Mutating an antibody against the anti-sigma F factor antagonist

A surface that mixes acidic, basic and greasy side chains poses a chemical problem: a binder must repay each charge it strips of water while also fitting the nonpolar patches between them. The target here, the anti-sigma F factor antagonist from Bacillota, presented such a surface to an antibody Fv, across a helix, neighboring strands and their loops. All structures and effects on binding were computed from predicted interfaces, and none was measured.

Target sequence: MSAMECELVGQSLIVRLSGELDLVAAARFKETVEELLDRRPIRHLYVNLSQVTFVDSAFLGSLFGRYRRISREGGRVGVIGVPPQVRSALELSGVFRTMEEFRTEEEALSAGGAGRGAGEGAV

Starting antibody: VH: QVQLVQSGAEVKKPGASVKVSCKGSGYTFEKYYIHWVRQAPGQRLEWIGEILPEVRSRYYNQKFKGRVTLTVDISASTAYMELSSLRSEDTAVYYCAREKRSDDGAYFLDVWGQGTLVTVSS VL: DVVMTQSPLSLPVTPGEPASISCRSSQSSFNSDSEKYFNWYLQKPGQSPQLLIYGASNRASGVPDRFSGSGSGTDFTLKISRVEAEDVGVYYCMQGGGLVDTFGQGTKVEIK

Structure prediction before any mutation:
Amino acid sequence: MSAMECELVGQSLIVRLSGELDLVAAARFKETVEELLDRRPIRHLYVNLSQVTFVDSAFLGSLFGRYRRISREGGRVGVIGVPPQVRSALELSGVFRTMEEFRTEEEALSAGGAGRGAGEGAV
Amino acid sequence: QVQLVQSGAEVKKPGASVKVSCKGSGYTFEKYYIHWVRQAPGQRLEWIGEILPEVRSRYYNQKFKGRVTLTVDISASTAYMELSSLRSEDTAVYYCAREKRSDDGAYFLDVWGQGTLVTVSS
Amino acid sequence: DVVMTQSPLSLPVTPGEPASISCRSSQSSFNSDSEKYFNWYLQKPGQSPQLLIYGASNRASGVPDRFSGSGSGTDFTLKISRVEAEDVGVYYCMQGGGLVDTFGQGTKVEIK
């Protein structure tokens, strides 16, 4: 079983996933992220995997599909909190060669420039 | 007969928190965005944020960064807005509203709650 | 951030006369469908806002045909062909689909 939760912070989309990420999760991830990309001016995607127990090739394909769309427009894609049980699958598929890795959502948002700090012309 | 019914008025001191509820009926609650909008006395409408219950997709006006939390209880068909670290300028009527999409893709707020007055005074 | 500017801010009218309210956005929607996210709301005295016009030009259910909306890009107009006493209230334009959903200042329509 898998679950998904989303939060949009500035132009960064956080997707929190849990459980086993298989074909069903891959389709849900694609549909949800694509709708949000069409709805709001999202530049960056960060996928929190800290509660994930398994990923398969269907989910990884869905993740790379979103990577291609976002990076084509100059955005960033990262994974957060990769647990040991899925690290090898991400490594073999090329996630760490193409996407950034973060320990926490706060770390990812800081790298993405999510409206932080005096240098960005914040309010 | 789609309806949104909000919790009653609240009086709070500066620094406190408030949690306003918005109960939906007459539709499939989890499938529609709920927006939160406030109106200070004599002022324009101000957008606070939105949530899609099905995936808890949250998005906030950055003006409220760190102070607002939107949540839902799908089994109760209820959305909540919590605003913390209240200040006197947070005195306003707080509305929830349902987003609907037309067949050609337009998005609009078709049903509004009755509003909840939150008064913040020392 | 998007700034929505309405004109006029106060509109005293005689019943039976036409009224026109304009709304200008400081930037169009992030996608090419700016009209899709542009709406007009009416807040009658003591009431919640209610939808009048969606997608720039579509009347909401139950809205009389004396109300019409038009515009594209950054410039939008709401017209009332013949104002009635029940039309008093504050009219707000709104643009969604950006970083923030943004309302105009409001136009107070009242009987003079």

Numbering is sequential along each chain. Each variant was made from, and compared with, the baseline, meaning the best design so far.

1. Heavy-chain V55, which grazed target M4, E5, C6, R28 and T32, was mutated from V to F. Predicted affinity matched the baseline, so valine stayed. The ring rested against target M4 and R28, and the backbone hydrogen-bonded to target C6, without evident benefit.

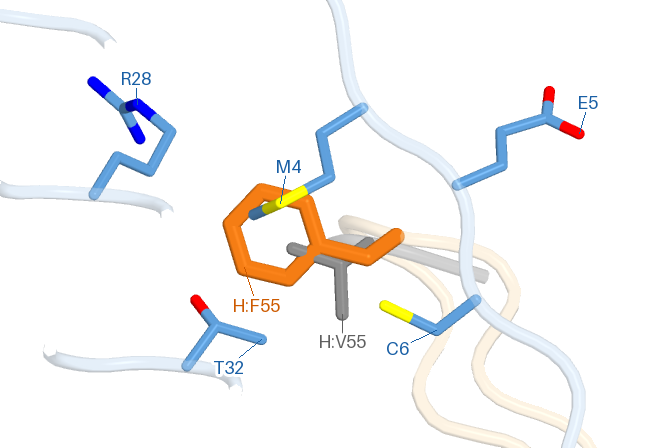
Heavy-chain V to F at position 55 near target M4, C6 and R28, with the old side chain gray, the new one orange and target residues blue. The close-ups each come from a single predicted structure, whose polar contacts are dashed; only those that persist from model to model count as bonds in the text.

2. The mutation Y to F at heavy-chain position 33 removed the hydroxyl from a ring lying against target R39. Computed binding was judged better, and this became the baseline. Phenylalanine touched target L36 as well as R39, and heavy-chain V55 and S57 settled against the target strand, although salt bridges to target E5 and E35 were lost. A wholly nonpolar ring probably suited the leucine better.

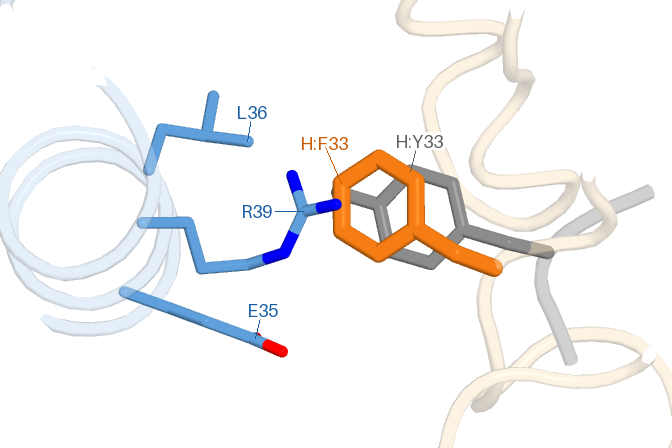
Heavy-chain Y to F at position 33, with target E35, L36 and R39.

3. Heavy-chain position 33 then went from F to D, giving up the ring that contacted target L36 and R39. Predicted affinity fell sharply, and phenylalanine was kept. Aspartate formed a salt bridge with R39 but left L36, suggesting that another charge pair could not replace nonpolar contact here.

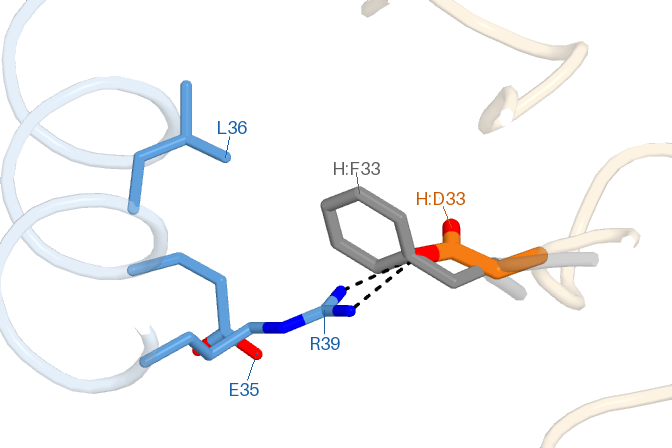
Heavy-chain F to D at position 33, with target E35, L36 and R39.

4. Heavy-chain R56, only loosely touching target E5 and C6, was changed from R to N. Put simply, the antibody was predicted to stick more tightly, and the mutation was carried forward. Asparagine nestled against E5. Shedding a long, charged side chain that made no salt bridge to the target may have helped.

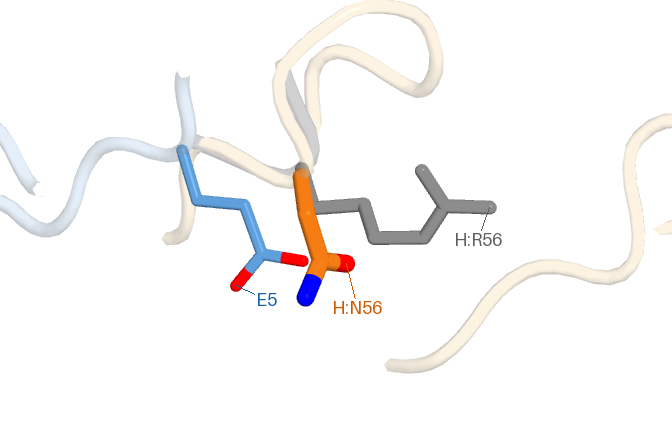
Heavy-chain R to N at position 56, beside target E5.

5. Two light-chain mutations came together: N to K at position 31, which had no lasting target contact, and Y to F at position 37, which hydrogen-bonded to the backbone of target D38. The modeled complex suggested unchanged binding, and neither was kept. Lysine formed a salt bridge with D38 but approached target R69, while phenylalanine lost the hydrogen bond. Gains and costs may have canceled.

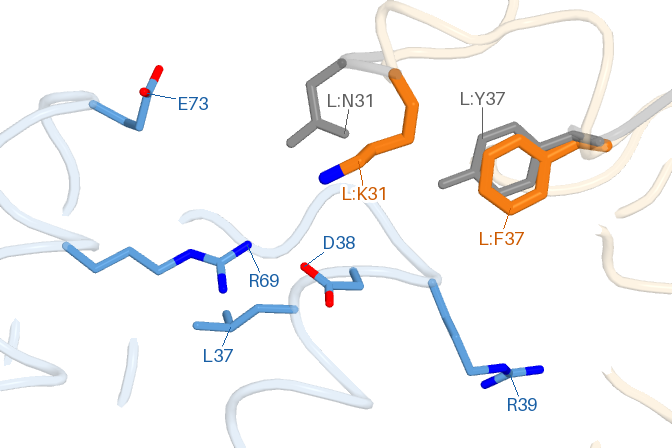
Light-chain N to K at position 31 and Y to F at position 37, with target D38, R39 and R69.

6. This variant carried only N to K at light-chain position 31, where asparagine had no regular target partner. Predicted affinity was level with the baseline, which stood. Lysine hydrogen-bonded to the backbone of target L37 and leaned on D38, but repulsion from target R69 possibly offset this.

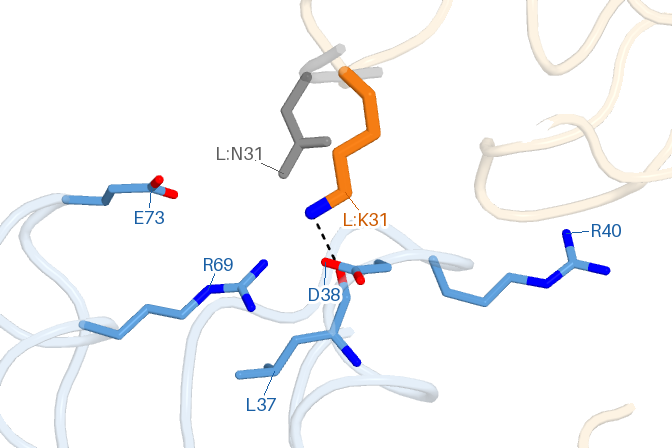
Light-chain N to K at position 31, with target L37, D38 and R69.

7. R to K at heavy-chain position 101 was paired with Y to F at light-chain position 37. The arginine had formed a salt bridge with target E35, and the tyrosine a hydrogen bond with the backbone of target D38. Computed binding was judged better, and both entered the baseline. Lysine preserved the bridge, while phenylalanine lay against target R39. This comparison alone could not divide the credit.

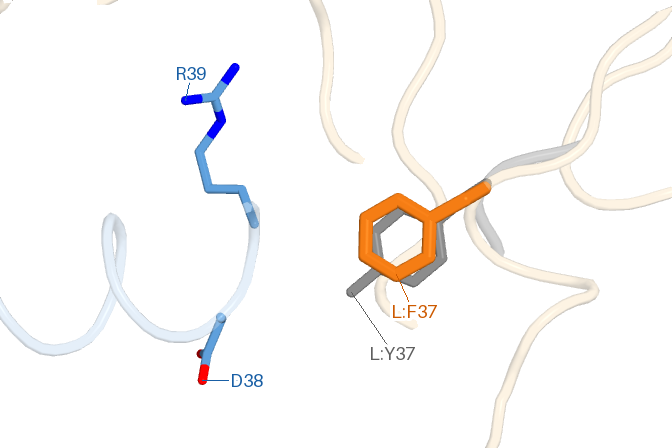
Light-chain Y to F at position 37, with target D38 and R39.

8. Heavy-chain N56, which rested on target E5, went from N to F. Predicted affinity held, and asparagine remained. The ring merely brushed target E5 and C6, and heavy-chain R58 lost both a salt bridge to target E7 and an unfavorable approach to target R16. The earlier gain at position 56 therefore probably did not require asparagine specifically.

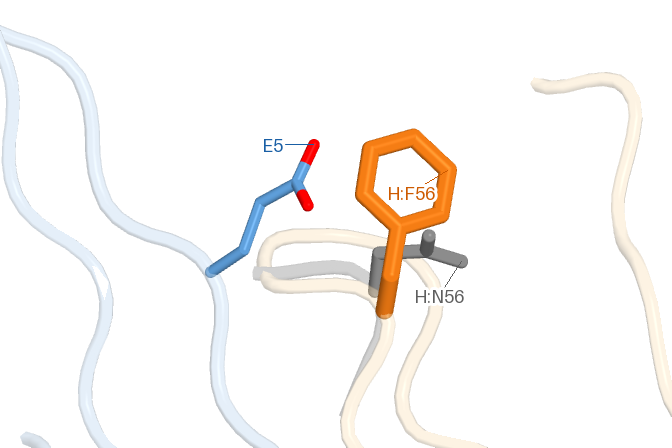
Heavy-chain N to F at position 56, beside target E5.

9. V to P at heavy-chain position 55 replaced a residue that touched target M4, C6 and T32 and shared a backbone hydrogen bond with C6. The antibody was expected to stick much as before, so valine stayed. Proline, which lacks an amide hydrogen, kept only M4 and T32. Heavy-chain N56 and R58 took up backbone bonds to target C6, perhaps compensating.

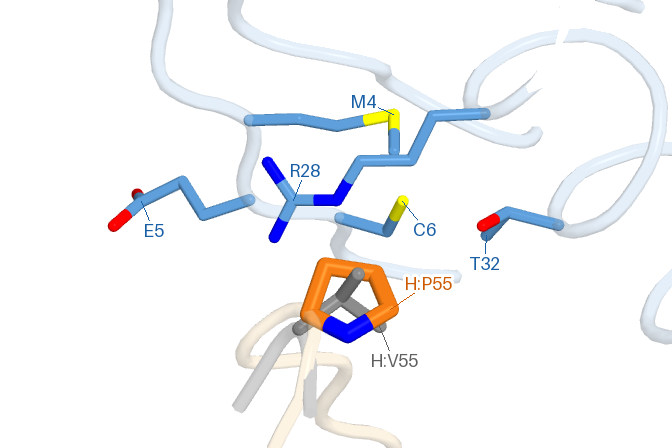
Heavy-chain V to P at position 55, with target M4, C6 and T32.

10. Heavy-chain L109, which made no consistent contact with the target, was mutated from L to Y. The modeled complex indicated similar binding, and the baseline stood. Tyrosine did not engage the target either, the likely reason it mattered little.

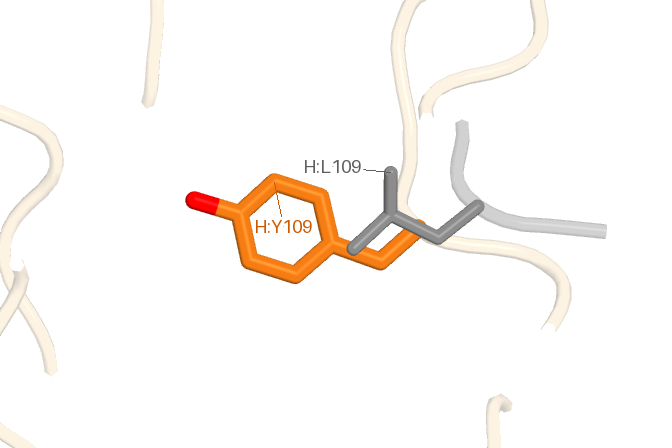
Heavy-chain L to Y at position 109, with no target residue close enough to draw.

11. The heavy chain received N to D at position 56 and S to R at position 57, where the old residues touched target E5 and C6, respectively. Predicted affinity dropped far below the baseline, and both were discarded. Aspartate sat beside the acidic E5, while arginine touched target C6 and L36 but neared target R39 and R40. Like-charge repulsion was a plausible cause, though neither mutation was tested alone.

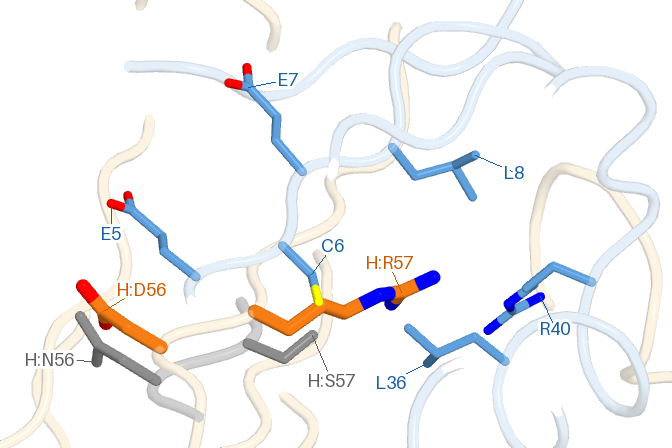
Heavy-chain N to D at position 56 and S to R at position 57, with target E5, C6, L36 and R40.

12. On the light chain, N to K at position 31 was combined with S to D at position 32. The asparagine had skimmed target D38, and the serine had no stable target contact. Computed binding was judged equivalent, and neither was adopted. Lysine paired with D38, again perhaps offset by nearby target R69, while aspartate found no target partner.

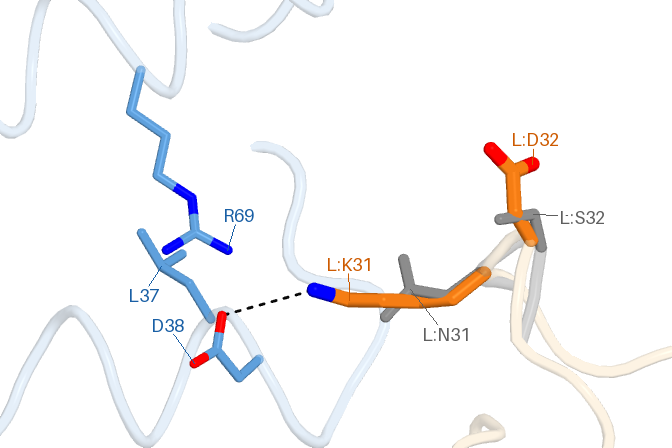
Light-chain N to K at position 31 and S to D at position 32, with target L37, D38 and R69.

13. F to Y at light-chain position 37 restored the hydroxyl to a ring that lay against target R39. Predicted affinity held steady, and phenylalanine stayed. Tyrosine traded that contact for the hydrogen bond to the backbone of target D38. Because the two rings performed alike, heavy-chain K101 probably supplied most of the gain in variant 7.

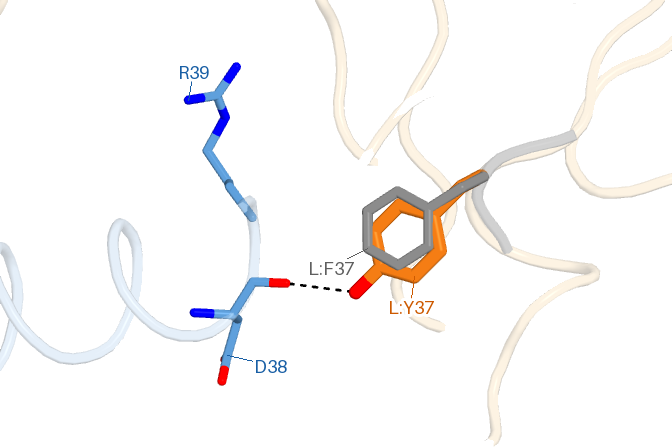
Light-chain F to Y at position 37, with target D38 and R39.

14. Heavy-chain Y107, which hydrogen-bonded to target E35 and pressed against R39, went from Y to R. The antibody was predicted to hold on about as tightly, so tyrosine remained. Arginine formed a salt bridge with E35 and still touched the like-charged R39, while heavy-chain K101 lost its own bridge to E35. One charge pair had apparently just replaced another.

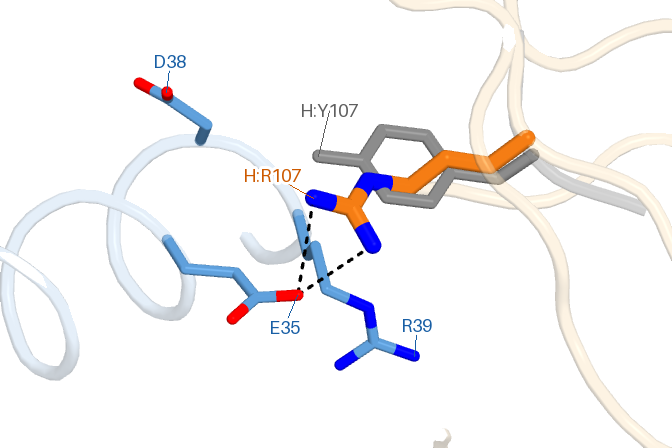
Heavy-chain Y to R at position 107, with target E35, D38 and R39.

15. Light-chain F37, whose ring rested on target R39, was changed from F to P. The modeled complex suggested looser binding, and the mutation was dropped. Proline made no lasting target contact, and heavy-chain Y107 lost its hold on target E35 and R39. An aromatic ring at position 37 may have supported that tyrosine, or proline may have distorted the loop.

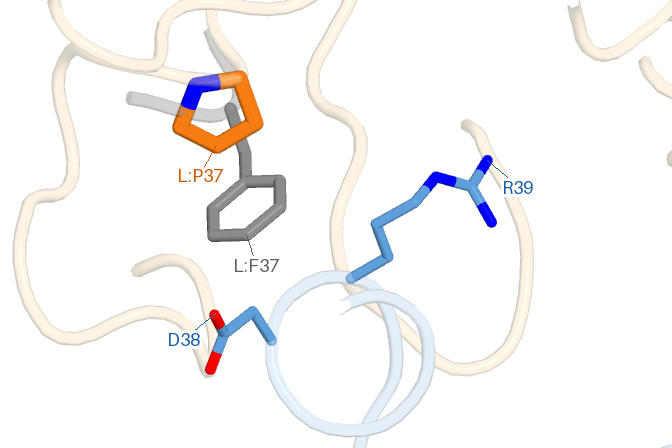
Light-chain F to P at position 37, with target D38 and R39.

16. S to I at heavy-chain position 57 enlarged a residue that touched target C6. Predicted affinity decreased relative to the baseline, and serine stayed. Isoleucine reached target C6, E7, L8 and L36, but heavy-chain R58 lost its salt bridge to E7 and its backbone hydrogen bond to L8. The added bulk probably shifted the loop along the strand.

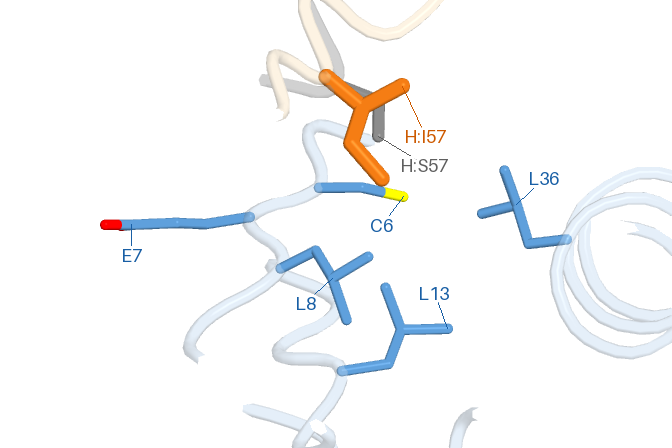
Heavy-chain S to I at position 57, with target C6, E7, L8 and L36.

The best design overall was variant 7, predicted to bind far better than the starting antibody, with a confidently modeled interface. It carried heavy-chain Y to F at position 33, R to N at position 56 and R to K at position 101, plus light-chain Y to F at position 37.

Final antibody: VH: QVQLVQSGAEVKKPGASVKVSCKGSGYTFEKYFIHWVRQAPGQRLEWIGEILPEVNSRYYNQKFKGRVTLTVDISASTAYMELSSLRSEDTAVYYCAREKKSDDGAYFLDVWGQGTLVTVSS VL: DVVMTQSPLSLPVTPGEPASISCRSSQSSFNSDSEKFFNWYLQKPGQSPQLLIYGASNRASGVPDRFSGSGSGTDFTLKISRVEAEDVGVYYCMQGGGLVDTFGQGTKVEIK

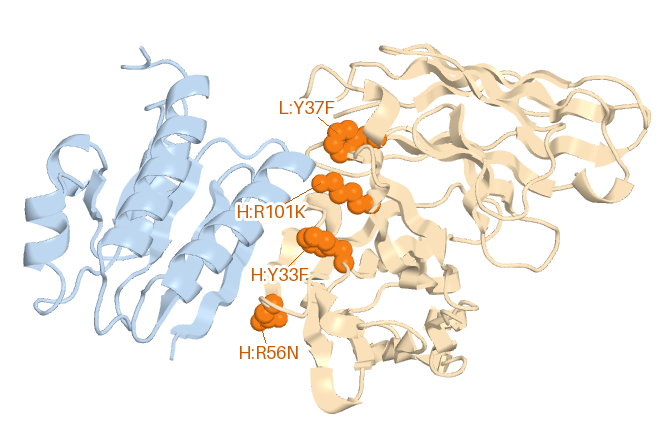
The whole final complex, with the target pale blue, the antibody pale orange and side chains that differ from the start as orange spheres.

The predictions favored a binder that surrounded target R39 and R40 with acids and rings. Heavy-chain E50 and E99 and light-chain D101 supplied the salt bridges, and heavy-chain W47 and light-chain F30 added aromatic contact, although none of these was varied. Heavy-chain position 33 did best with a nonpolar ring reaching target L36, and light-chain position 37 accepted either phenylalanine or tyrosine. Target E35 was met by heavy-chain Y107 and a positive residue at heavy-chain position 101, where lysine appeared preferable.

Along the target strand, heavy-chain positions 55 to 59 provided close contact and backbone hydrogen bonds. Position 55 was tolerant, while the predictions favored an uncharged residue at 56 and a small one at 57. They disfavored aspartate at heavy-chain position 33, proline at light-chain position 37 and, at least in combination, new charges at heavy-chain positions 56 and 57 that faced like charges on the target. Extra contacts brought no predicted gain when they displaced a neighbor's interactions.